User: A phenylalanine sits on a strand of UPF0102 protein HMPREF9628_01986, from Peptostreptococcaceae. How does this nanobody meet it?

Target: MKIFNFIKGRQGENLAQEYLEKNGYKIIQKNYRTKFAEIDIIAKKDNILSFIEVKSRNSDSFGRPYEAVSESKIKKIRKNAEIFLSTTDVSYDGISFDIIEIFFYSKSINHIKSAF

Starting nanobody: EVQLVESGGGLVQPGGSLRLSCAASGRTFSDYTMAWFRQAPGQEREFVAGILAGSDITLYADSVRGRFTNSRDNSKNTLYLQMNSLRAEDTAVYYCAATPLGPYRIDKSSSFYDYWGQGTLVTVSS

Backbone model:
Amino acid sequence: MKIFNFIKGRQGENLAQEYLEKNGYKIIQKNYRTKFAEIDIIAKKDNILSFIEVKSRNSDSFGRPYEAVSESKIKKIRKNAEIFLSTTDVSYDGISFDIIEIFFYSKSINHIKSAF
Amino acid sequence: EVQLVESGGGLVQPGGSLRLSCAASGRTFSDYTMAWFRQAPGQEREFVAGILAGSDITLYADSVRGRFTNSRDNSKNTLYLQMNSLRAEDTAVYYCAATPLGPYRIDKSSSFYDYWGQGTLVTVSS
Repeated sequence: MKIFNFIKGRQGENLAQEYLEKNGYKIIQKNYRTKFAEIDIIAKKDNILSFIEVKSRNSDSFGRPYEAVSESKIKKIRKNAEIFLSTTDVSYDGISFDIIEIFFYSKSINHIKSAF
Repeated sequence: EVQLVESGGGLVQPGGSLRLSCAASGRTFSDYTMAWFRQAPGQEREFVAGILAGSDITLYADSVRGRFTNSRDNSKNTLYLQMNSLRAEDTAVYYCAATPLGPYRIDKSSSFYDYWGQGTLVTVSS
């Protein structure tokens, strides 16, 4: 079960990357890991750095709102983003915290900008 | 809707310090992304510092990094800008700005912010 979810998580992240690239984003880094947490995708468009959490599902619930990131995970992602910002040489004019939802069976993607 | 009032500006010598305050009235401002901008005569508004909604994550303009500290006190609905090691080029009218509720984003473009104070003048002169 966990190995299956890991494979689906990586497939979801690859689909999110393809979506982002098709929408004009440059991928800065994937799976940015520190001892505190991991950020799934860091990407840049219009000089805004986006810190992206990817959430994968087999199917969407028609009409369902996006799934929020837990408060605990938000704090960890934000801590990792602070570390990245303190060490990066990448230029930027802003930051954003986004969710990308991937629905495998419907093959739909929902990019929720500045969600957390 | 939020109303913003800056205070704490004044005349200061180079190398001196000043603390600006931005008091927010109405709703709790901790849910807004907020920023300081400044404008010298003949110049466009320039981003100084921003603080992300719901957190203490801040961005600074390169020209002020290490000298200015942006912070907020949610119990007083007040944003502070502590300005140390002031220089003549820091002379400007300083504005407090806020986004609408919702976006978790800091942007250095002034067009991102809907709510603005009236400004407080900081003059750095010998």

Model: Every structure and binding effect here comes from computation, not experiment. Numbering runs sequentially along each chain.

That residue is the target's F97. From the binder's CDR2, L52 and I57 rest against it, G54, S55 and I57 reach the target's helical R78, and L59 covers Y92, G94 and I95. In CDR3, Y104, I106 and K108 form backbone hydrogen bonds with the target, while R105 lies against its I48 and S96. Each round swaps binder residues in the template, the best design so far.

User: Should P103G+Y104K bind worse than the starting template?

Model: Yes, far worse by prediction, with no reliable pose. P103 only grazes the target's S114, but Y104 pairs backbones with F97 and S114 and nestles against S114, A115 and F116. Losing the ring or loosening the loop could be responsible.

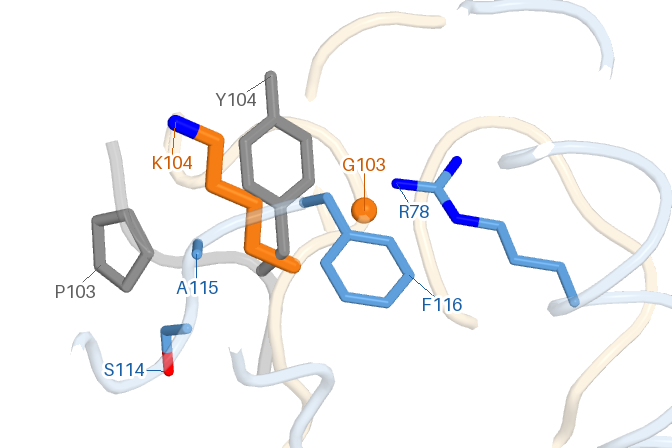
P103G+Y104K near the target's R78, S114, A115 and F116, with old side chains gray, new ones orange and target residues blue. In every panel, a dashed line is a polar contact in that particular model; some don't hold up in repeat predictions, and the text doesn't count them.

User: Does P100G improve affinity?

Model: Yes, predicted affinity improves, and this becomes the template. Neither residue keeps steady contact with the target, so contacts don't explain it. Glycine may let CDR3 settle more comfortably.

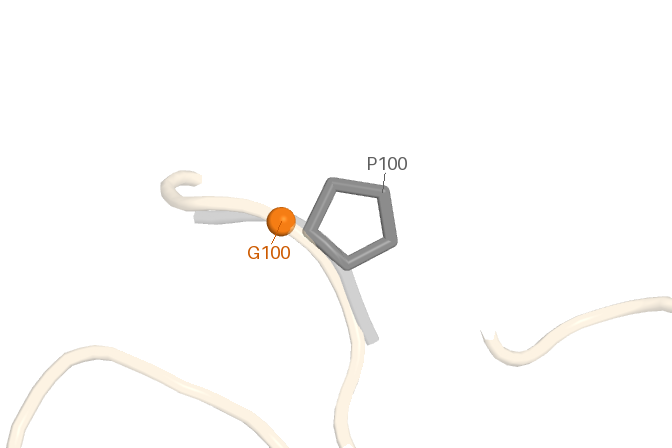
P100G, with no target residue close enough to draw.

User: Could I106L weaken the interaction?

Model: Unlikely; it should stay similar, so the template stands. Both side chains lie against the target's I95, with the same backbone hydrogen bond. This hydrophobic spot seems to accept either shape.

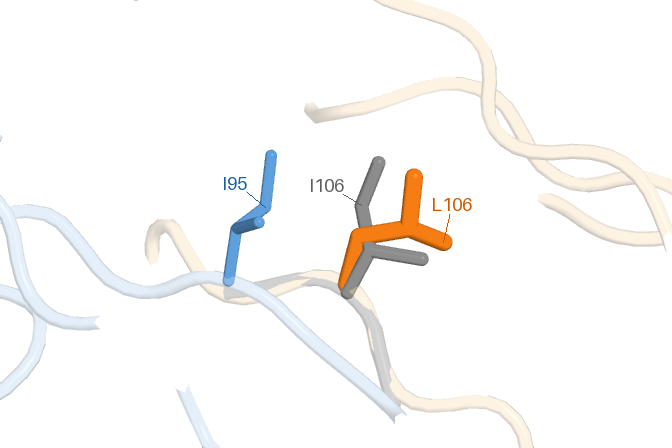
I106L beside the target's I95.

User: Does L52M+G54L strengthen, weaken or preserve binding?

Model: It weakens it greatly, by this estimate. M52 still meets the target's F97, but L54 only brushes R78, losing glycine's backbone hydrogen bond. L59 also leaves G94, and Y104 loses its bond to S114. Bulk at 54 may displace the loop, though neither swap is tested alone.

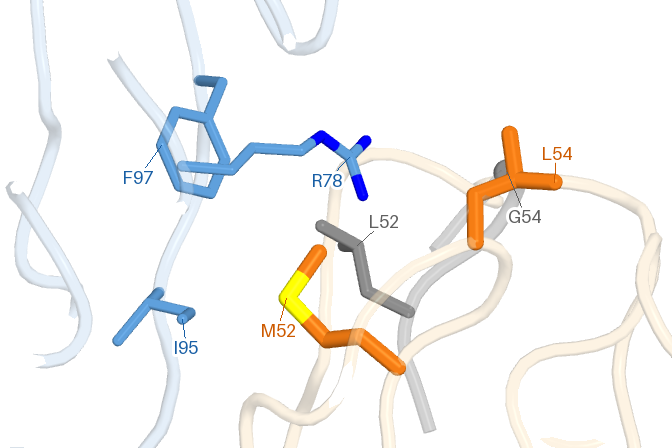
L52M+G54L with the target's R78, I95 and F97.

User: Should G54N bind worse than the template?

Model: Yes, it is predicted to bind worse. The backbone hydrogen bond to the target's R78 survives, so the contacts leave this unexplained. Perhaps asparagine fits the loop less easily and offers nothing in return.

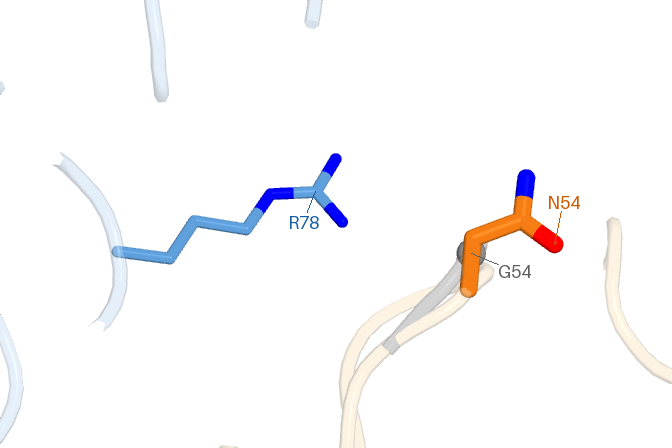
G54N beside the target's R78.

User: Does P103V raise affinity?

Model: Yes, computed affinity rises, and P103V joins P100G in the template. Valine, like proline, only skims the target's S114. Its preference for an extended backbone might help neighbouring Y104 pair with the target.

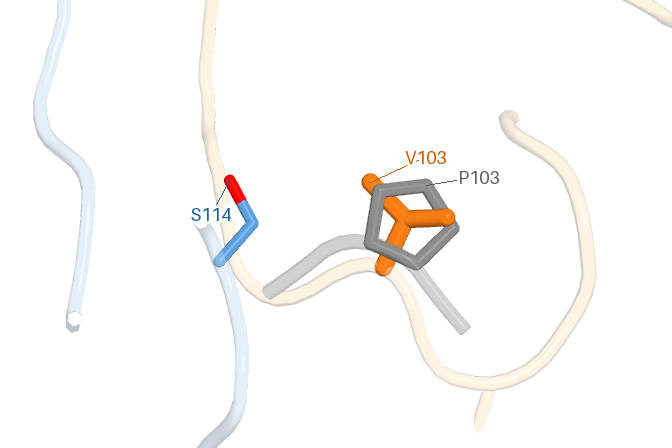
P103V beside the target's S114.

User: Could L59K weaken the interaction?

Model: Yes, it is expected to weaken it sharply. Lysine hydrogen-bonds to the backbone of the target's Y92 and touches Y92 and D93, but abandons leucine's contacts with G94 and I95. The binder's I106 also stops packing against I95, and K108 loses its backbone bond to D93. A polar contact apparently cannot replace that hydrophobic cover.

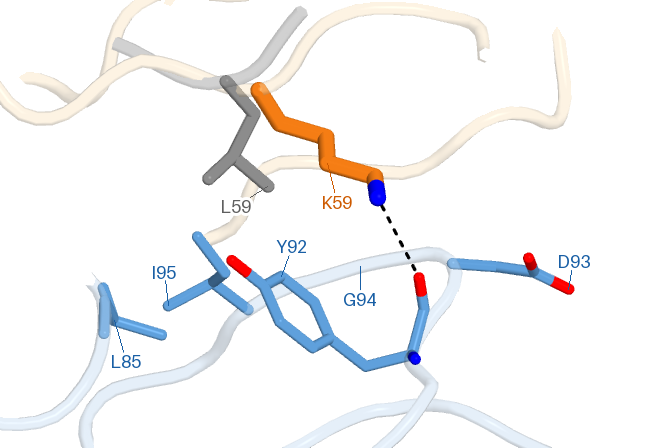
L59K with the target's L85, Y92, D93, G94 and I95.

User: What is your estimate for Y104R?

Model: Weaker binding, by this estimate. Arginine keeps the backbone bonds and the contacts with the target's S114, A115 and F116, and the binder's S55 picks up contact with R78. But where this template's tyrosine leans on R78, arginine brings a like charge close, and repulsion plausibly contributes.

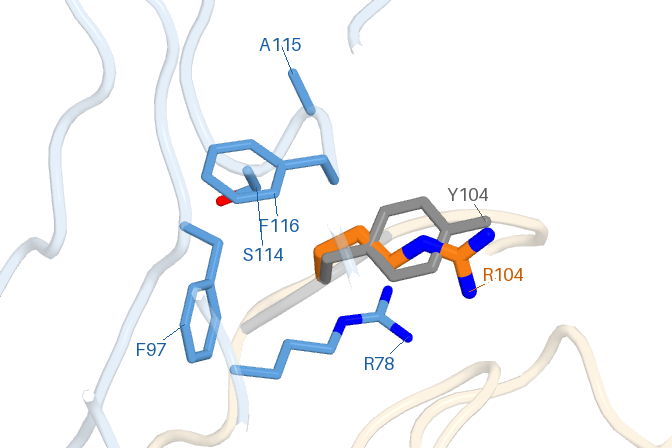
Y104R among the target's R78, F97, S114, A115 and F116.

User: Should T99S+I106L bind worse than the template?

Model: No, it should bind better, and both swaps enter the template. Position 99 has no lasting target contact either way, and L106 holds the target's I95 as isoleucine does. S55 gains contact with R78, while L59 loses G94 and Y104 loses R78. I106L alone is neutral on an earlier template, which hints at T99S or the combination without settling it.

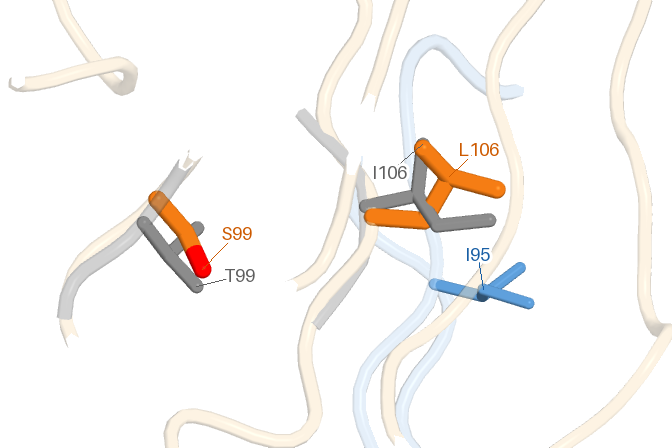
T99S+I106L with the target's I95.

User: Does K108E improve affinity?

Model: No, predicted affinity drops steeply. The backbone bond and packing with the target's D93 remain, but glutamate puts a negative charge beside that aspartate, and L106 loses its packing on I95. Repulsion probably unsettles this end of the strand pairing.

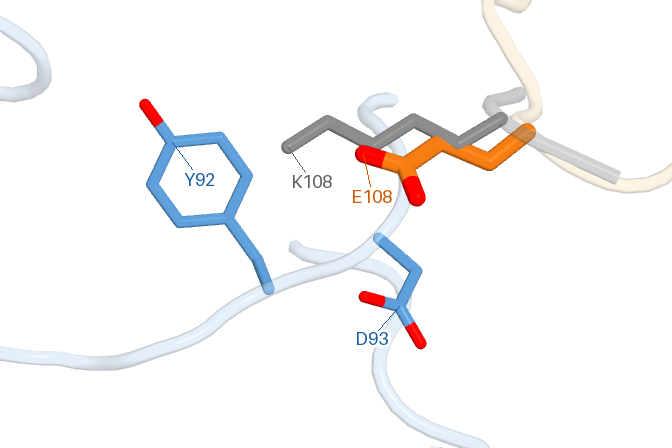
K108E near the target's Y92 and D93.

User: Could R105I weaken the interaction?

Model: Yes, severely by prediction, and no dependable pose emerges. Arginine lies along the target's I48 and S96. A shorter, branched side chain may fail to follow that surface, but without a pose this is conjecture.

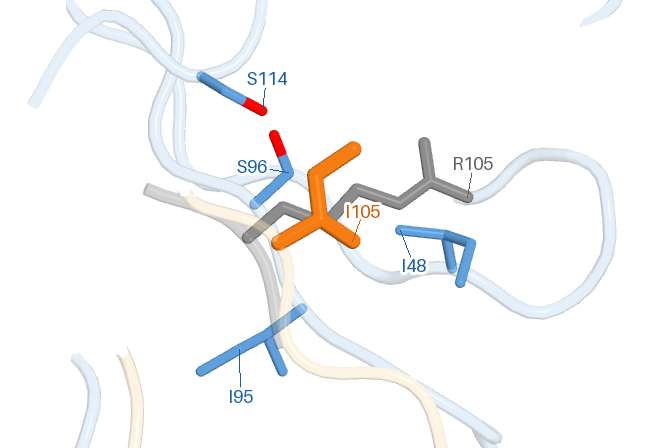
R105I with the target's I48, I95, S96 and S114.

User: Does R105S strengthen, weaken or preserve binding?

Model: It weakens it, by this estimate, though less than R105I. Serine keeps the target's S96 and adds a hydrogen bond to S114, but no longer reaches I48, and L106 slips off I95. Arginine's length seems worth more than the new bond.

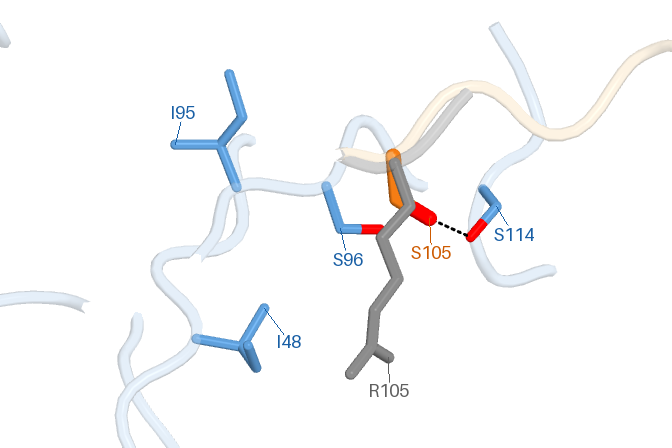
R105S with the target's I48, I95, S96 and S114.

User: Should Y104L bind worse than the template?

Model: Yes, far worse in the prediction, and the binder adopts a different pose. Leucine pairs its backbone with the target's I95 instead of F97 and S114, and the packing against S114, A115 and F116 disappears. Hydrophobicity alone seems insufficient; tyrosine's broad ring may help hold the alignment.

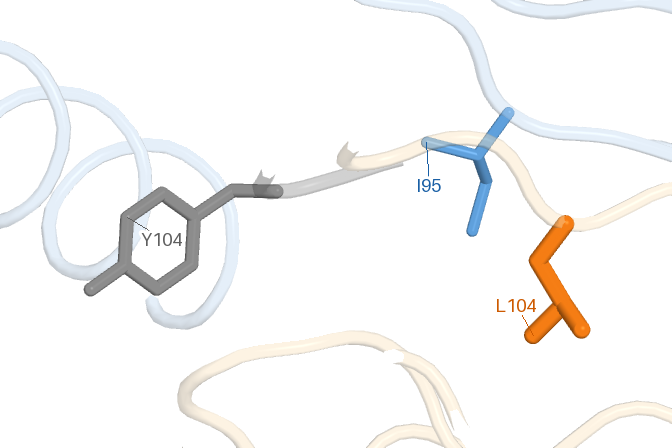
Y104L beside the target's I95, with the old binder laid onto the new pose.

User: Does I57H+R105Y improve affinity?

Model: No, computed affinity falls heavily, with no trustworthy pose. The pair replaces both I57, which touches the target's R78, E82 and F97, and R105, which spans I48 and S96. Rigid rings may suit these spots poorly, but the effects cannot be separated.

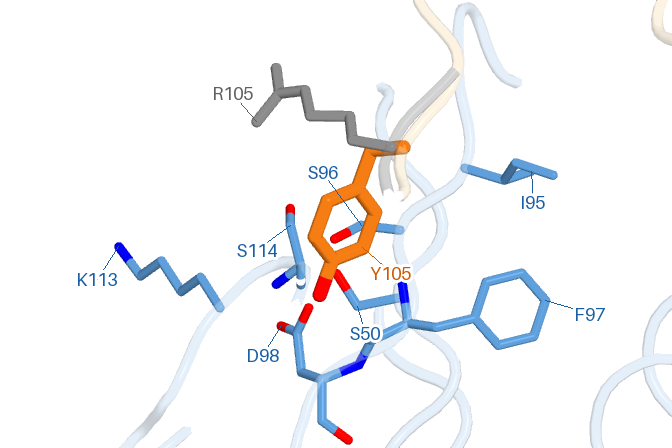
R105Y near the target's S50, I95, S96, F97, D98, K113 and S114, with the variant laid onto the earlier design's pose.

User: Could L106P+D107Y weaken the interaction?

Model: Yes, it is predicted to weaken it greatly, leaving the pose uncertain. L106 pairs backbones with the target's I95, whereas D107 only grazes I48, D93 and G94. Proline lacks a backbone NH and could break that pairing, though tyrosine's bulk may matter too.

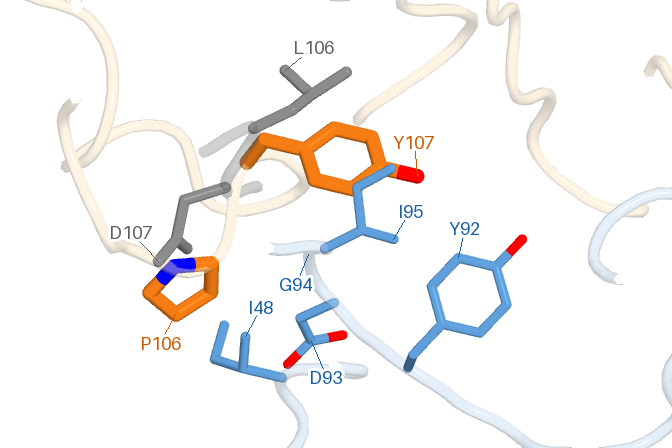
L106P+D107Y with the target's I48, Y92, D93, G94 and I95.

User: What is your estimate for G54D+I57L?

Model: Binding is preserved, by this estimate, and the template stays. D54 keeps the backbone bond to the target's R78 and adds a salt bridge. L57 retains E82 and F97 but trades R78 for I95. Gains and losses may cancel, or both swaps may matter little.

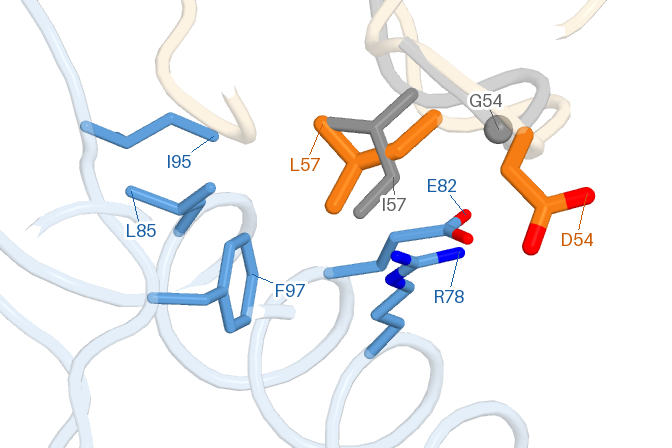
G54D+I57L with the target's R78, E82, L85, I95 and F97.

User: Which design comes out best?

Model: The template carrying T99S+P100G+P103V+I106L, which has a confidently modelled interface and is predicted to bind far better than the start.

Its sequence: EVQLVESGGGLVQPGGSLRLSCAASGRTFSDYTMAWFRQAPGQEREFVAGILAGSDITLYADSVRGRFTNSRDNSKNTLYLQMNSLRAEDTAVYYCAASGLGVYRLDKSSSFYDYWGQGTLVTVSS

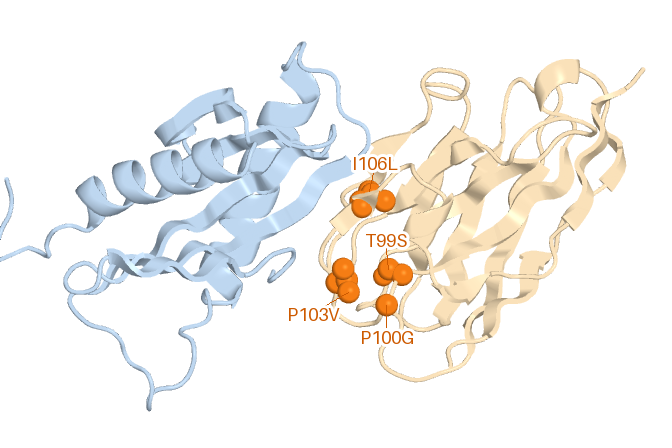
The final complex, target pale blue and binder pale orange, with side chains that differ from the start as orange spheres.

User: What does this target want from a binder?

Model: The predictions favor a CDR3 that pairs backbones with the target's D93, I95, F97 and S114. On the binder, that goes with tyrosine at 104, arginine's long reach at 105, leucine or isoleucine at 106, and lysine rather than an acid at 108.

In CDR2, they favor aliphatic side chains at 52 and 57 against the target's F97, and leucine at 59 over Y92 and I95. Glycine suits 54, beside R78, although aspartate is tolerated together with L57.

They disfavor like charges near the target's R78 or D93, lysine at binder position 59, shorter side chains at 105 and, probably, proline within the paired stretch. The modelled gains come from keeping the main contacts while adjusting nearby CDR3 residues that hardly meet the target, with glycine at 100, valine at 103, and serine at 99 alongside L106.